# Binding an exposed strand edge on peptide deformylase

An exposed β-strand offers a binder backbone hydrogen bonds, but water satisfies those too, so the surrounding side chains must make the exchange worthwhile. On bacterial peptide deformylase, the target here, that meant fitting a sheet surface where aliphatic residues lay among glutamates and arginines. All structures and changes in binding were computed, not measured.

Target sequence: MDRKPLQLRYYGDPTLRRKADAVETVDPETRRIIEAMFDCMYRERGIGLAAPQVGIARRIFVVDVEGEGGERTKLALVNPEIKEKRGSVTGEEGCLSIPGIHEDVKRHAEVVFEGLNERGERVLVPAQGLLARALQHELDHLDGILFIDRLSAIRRKLLEPKLARMQARDDREPEPSPSATPSF

Starting minibinder, 93 residues: MVEISFRLAGRRRRLDRELPGVSPDSAPREFFEAVEALMGGRPRALKRVGRAYLVVFSRAPRRRVARTIRAALREAGEPDEDLDVDAIVVRIR

The binder's third strand paired with the backbone of target Arg122 and Leu124, while its first helix lay against the sheet. Each variant was compared with the template, meaning the best design up to that point.

## 1. P43Y

The P43Y variant lost predicted affinity. The binder's loop residue Pro43 had only grazed target Pro126, yet with tyrosine the complex could not be modelled confidently. So faint a contact hardly explained the loss; proline's rigid ring may have shaped the approach to the pairing strand.

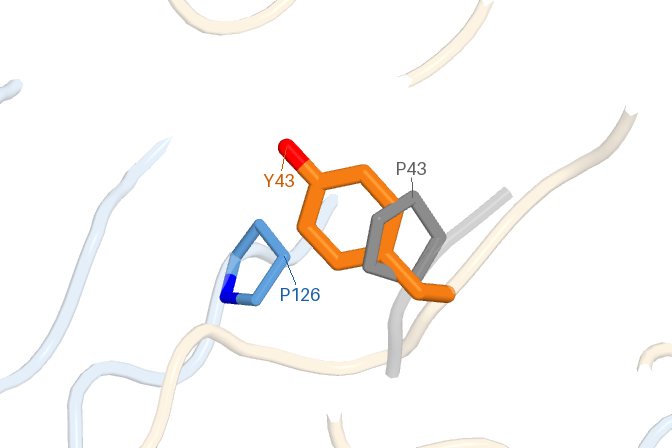
P43Y is overlaid on the template's pose near target Pro126, with the old side chain gray, the new one orange and the target blue. In every panel, a dashed line is a polar contact in that particular model; the description keeps to bonds found in a majority of the models.

## 2. R42P

Predicted binding with R42P worsened. Arg42, in the same binder loop, had brushed target Gln128, and the variant had no reliable placement. Proline may have restricted a backbone that needed another conformation.

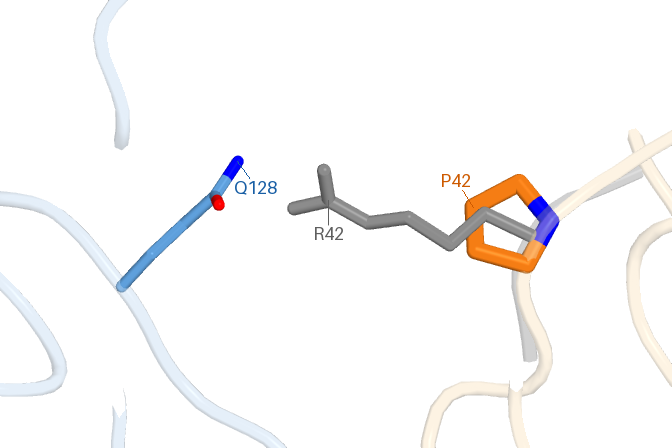
R42P is shown beside target Gln128.

## 3. F32Q

The binder bearing F32Q underperformed the template in the predictions. Phe32, on its first helix, had rested against target Leu124 and Pro126, whereas glutamine gave no convincing bound arrangement. A polar amide was probably a poor cover for this nonpolar patch.

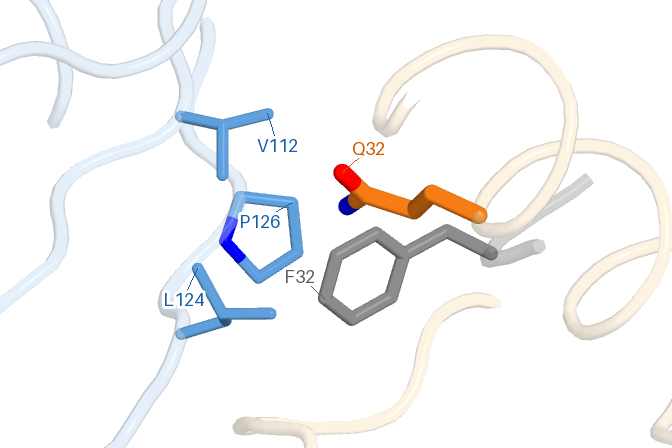
F32Q is overlaid on the template's pose, with target Val112, Leu124 and Pro126.

## 4. K47I

With K47I, predicted binding came out far stronger than for the template. Lys47, on the binder's pairing strand, had lain against target Glu121 and Val123, forming a salt bridge with the glutamate. Isoleucine gave up the bridge but kept both neighbours. Meanwhile binder Leu46 settled onto target Leu124, and binder Arg48 was no longer close to the like charge of target Arg122.

A β-branched hydrocarbon favors strand geometry and suits a neighbouring valine, which plausibly outweighed the ion pair. K47I was carried forward.

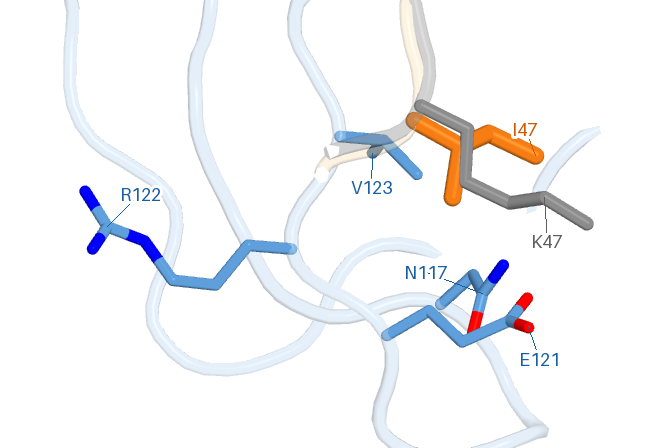
K47I is shown with target Asn117, Glu121, Arg122 and Val123.

## 5. Y53W

The predicted consequence of Y53W was strengthened binding. From the binder's fourth strand, Tyr53 had contacted target Leu124; tryptophan reached target Arg122 as well. The broader indole probably covered more of the strand edge, and the gain came even though binder Arg48 again approached Arg122. Y53W joined the template.

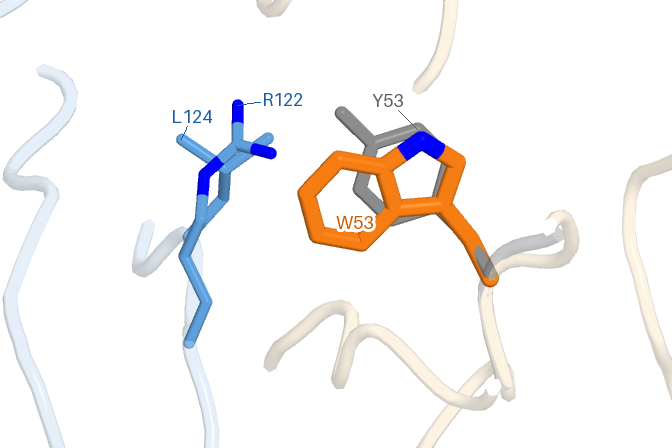
Y53W is shown with target Arg122 and Leu124.

## 6. R44Q

The outcome of R44Q was a computed gain in binding. Arg44, on the binder's third strand, had merely skimmed target Arg72, Val125 and Pro126. Glutamine hydrogen-bonded to target Thr73 and the backbone of Arg72. The shorter, neutral amide apparently fitted polar groups that arginine had left unused, and the edit was kept.

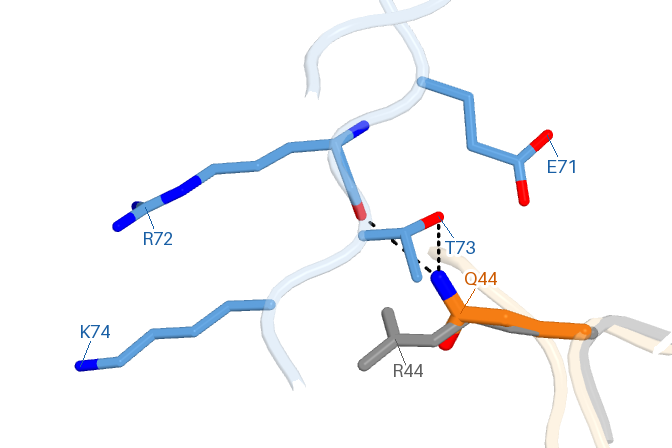
R44Q is shown beside target Glu71, Arg72, Thr73 and Lys74.

## 7. F31L

The F31L variant gained predicted affinity. Neither residue at this position in the binder's first helix made a lasting target contact, so the interface offered no explanation. An effect on the helix's seating within the binder was possible. F31L was carried forward.

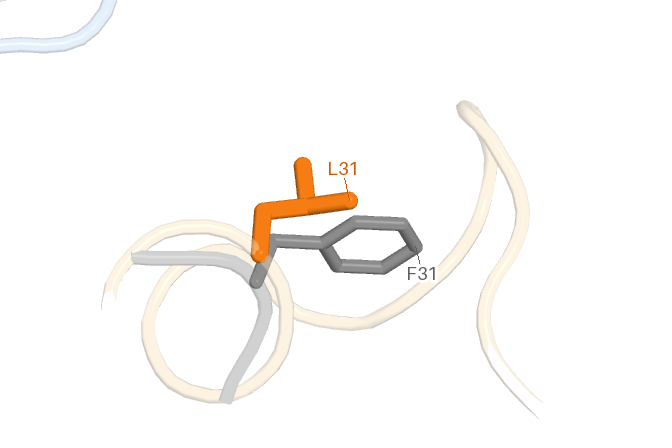
F31L is shown with no target residue near enough to draw.

## 8. A45L

Modelled binding with A45L held. Ala45, on the binder's pairing strand, had lightly touched target Leu124, Val125 and Pro126, while leucine packed against Val125. The added nonpolar contact brought no clear benefit, and alanine stayed.

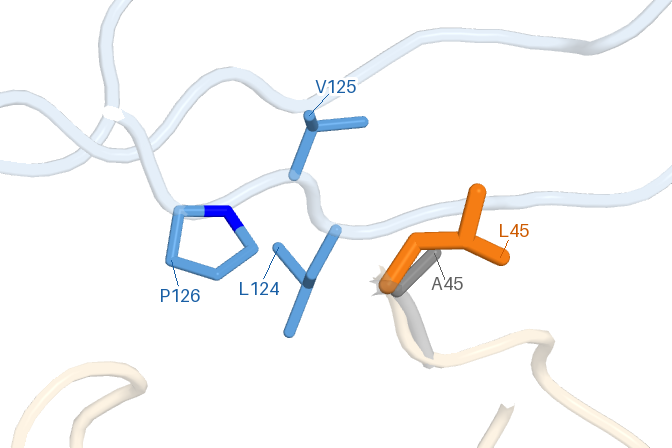
A45L is shown with target Leu124, Val125 and Pro126.

## 9. P28K

The binder bearing P28K fell far below the template in predicted binding. Pro28, in its first helix, had nestled against target Glu84, Val112 and Leu124. With lysine, no dependable docking emerged. Despite the nearby glutamate, a long, charged side chain probably could not be accommodated on this largely nonpolar seat.

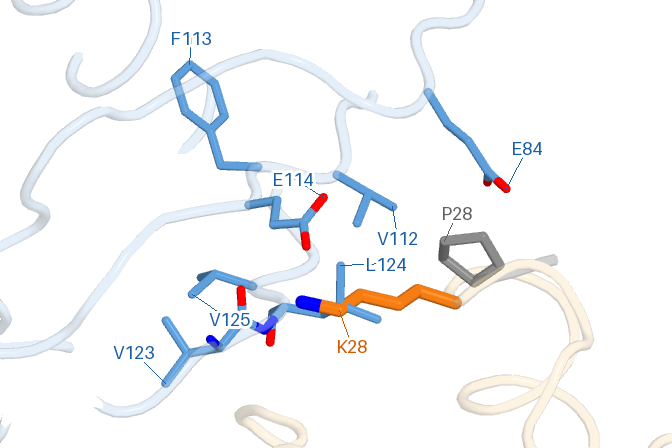
P28K is overlaid on the template's pose among target residues including Glu84, Val112, Glu114 and Leu124.

## 10. R29P

With R29P, computed binding came out weaker than for the template. Binder Arg29 had made a backbone hydrogen bond to target Glu84 while sitting near the like charge of target Arg86. Proline touched Glu84 without that bond, and binder Trp53 lost contact with target Arg122. Proline has no backbone NH to donate, which likely cost more than removing the charge saved.

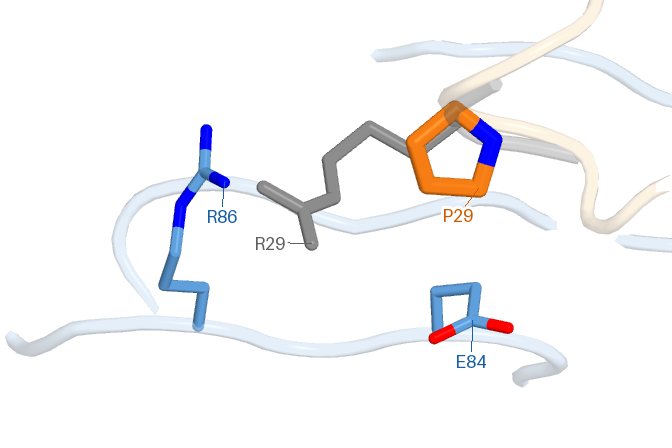
R29P is shown with target Glu84 and Arg86.

## 11. A27T

A27T preserved predicted binding. In the binder loop before the first helix, alanine and threonine alike only grazed target Glu84, so the added hydroxyl seemed to find no useful partner. The template kept alanine.

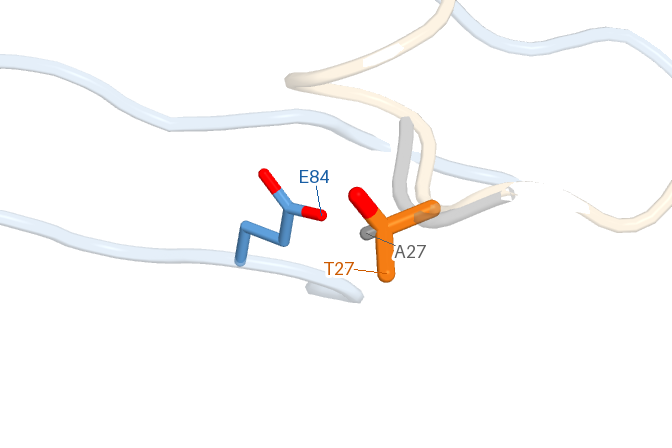
A27T is shown near target Glu84.

## 12. P28I

The outcome of P28I was a loss of predicted binding. Isoleucine retained proline's contacts with target Glu84, Val112 and Leu124 and added Lys83. However, binder Arg29 lost its backbone bond to Glu84, and binder Phe32 came away from Val112. As with lysine, extra bulk or the loss of proline's constraint may have unseated the helix.

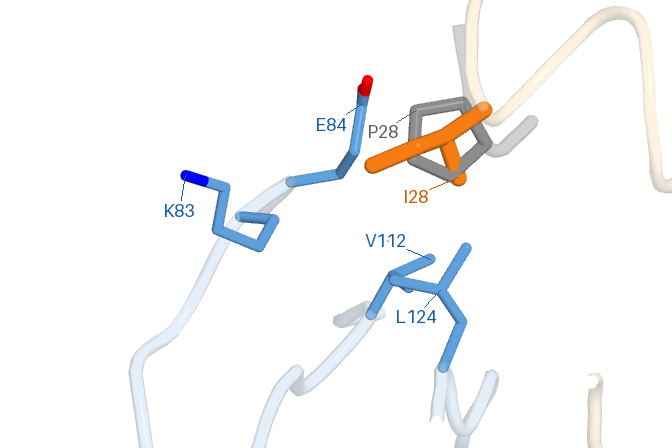
P28I is shown with target Lys83, Glu84, Val112 and Leu124.

## 13. R48Q

The R48Q variant kept its predicted affinity. Like binder Arg48, glutamine paired with the backbone of target Arg122 and lay against that residue. Removing the like charge made little difference, suggesting that the repulsion had been mild. The edit was not retained.

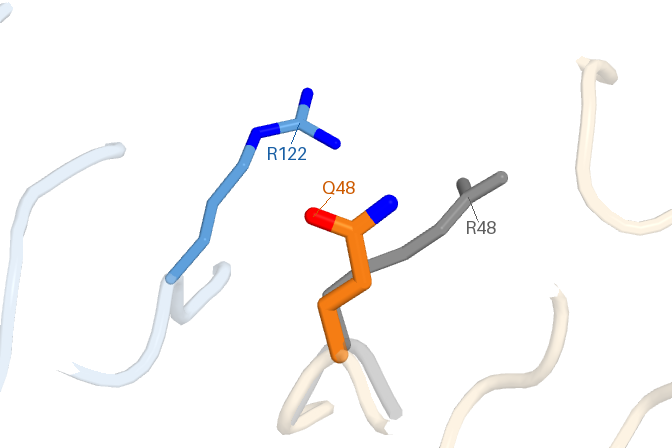
R48Q is shown beside target Arg122.

## 14. R51N

Predicted binding with R51N held steady. Neither side chain in this binder loop engaged the target consistently. Binder Trp53 lost its contact with target Arg122 at no evident cost, so that contact alone may not have explained tryptophan's advantage. Arg51 remained in the template.

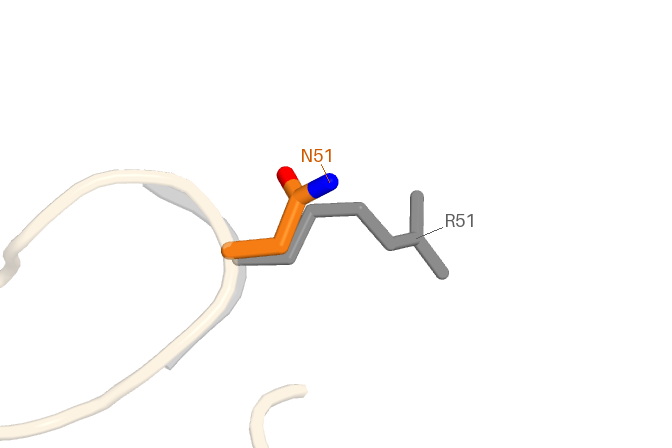
R51N is shown without target residues, none being within drawing range.

## 15. R29Y

The binder bearing R29Y was predicted to perform like the template. Tyrosine kept the backbone bond to target Glu84, lay against Glu84, Arg86 and Val112, and hydrogen-bonded to the target backbone at Glu110 and Val111. Binder Glu33 also gained a salt bridge with Arg86.

Taken with R29P, this suggested that the backbone bond mattered more here than added side-chain contacts. Arginine stayed.

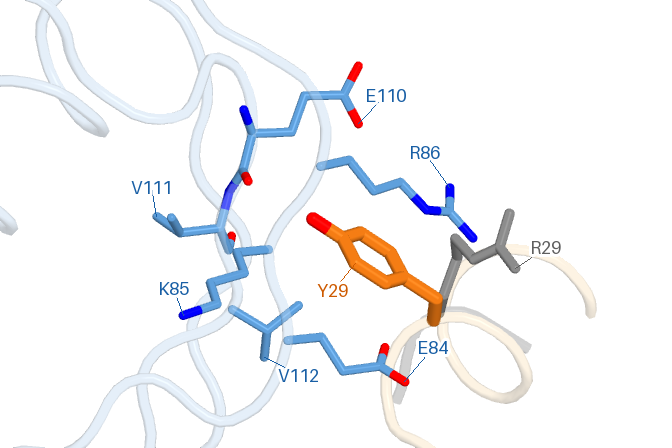
R29Y is shown among target residues including Glu84, Arg86, Glu110, Val111 and Val112.

## 16. F32Y

With F32Y, modelled binding came out weaker than for the template. Binder Phe32 had covered target Val112, Leu124 and Pro126; tyrosine lost Leu124 and kept the others. Its hydroxyl may have shifted the ring to avoid burial, consistent with glutamine's poor showing at this position. Phenylalanine was retained.

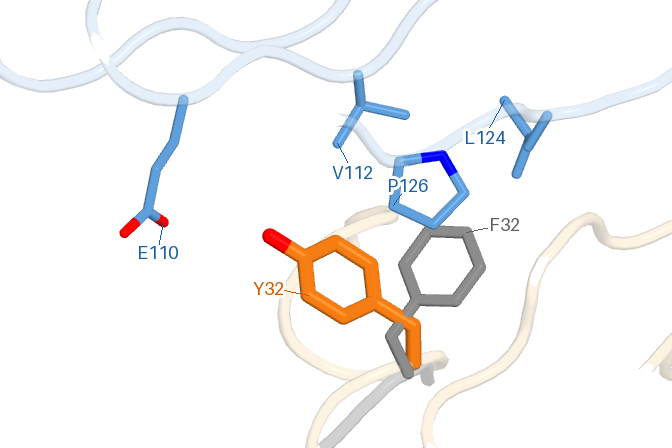
F32Y is shown with target Glu110, Val112, Leu124 and Pro126.

## What this target wants from a binder

The best design in the series carried F31L+R44Q+K47I+Y53W. It ranked far above the start in predicted binding, with a confidently modelled interface.

Final sequence: MVEISFRLAGRRRRLDRELPGVSPDSAPRELFEAVEALMGGRPQALIRVGRAWLVVFSRAPRRRVARTIRAALREAGEPDEDLDVDAIVVRIR

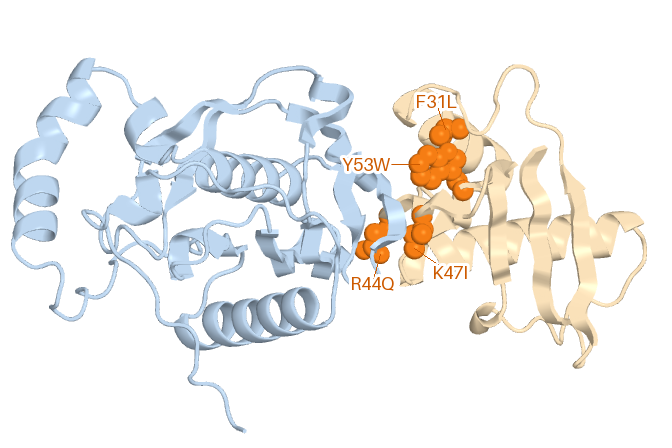
The final complex is shown with the target pale blue, the binder pale orange and side chains differing from the start as orange spheres.

The predictions favored a binder strand paired through Leu46 and Arg48 to target Leu124 and Arg122. Around it, they preferred nonpolar Ile47 against target Val123, a broad Trp53 ring over target Leu124, and a neutral Gln44 amide bonding to target Arg72 and Thr73. On the binder's helix, they favored compact Pro28 and nonpolar Phe32 over target Val112 and Leu124, a backbone NH at position 29 for target Glu84, and, for unclear reasons, Leu31.

They argued against polar groups at binder position 32, larger side chains at 28, proline at 29 or 42, and tyrosine in place of Pro43. Extra contacts at 29 or 45 and removal of the charge at 48 were tolerated but brought no clear predicted gain.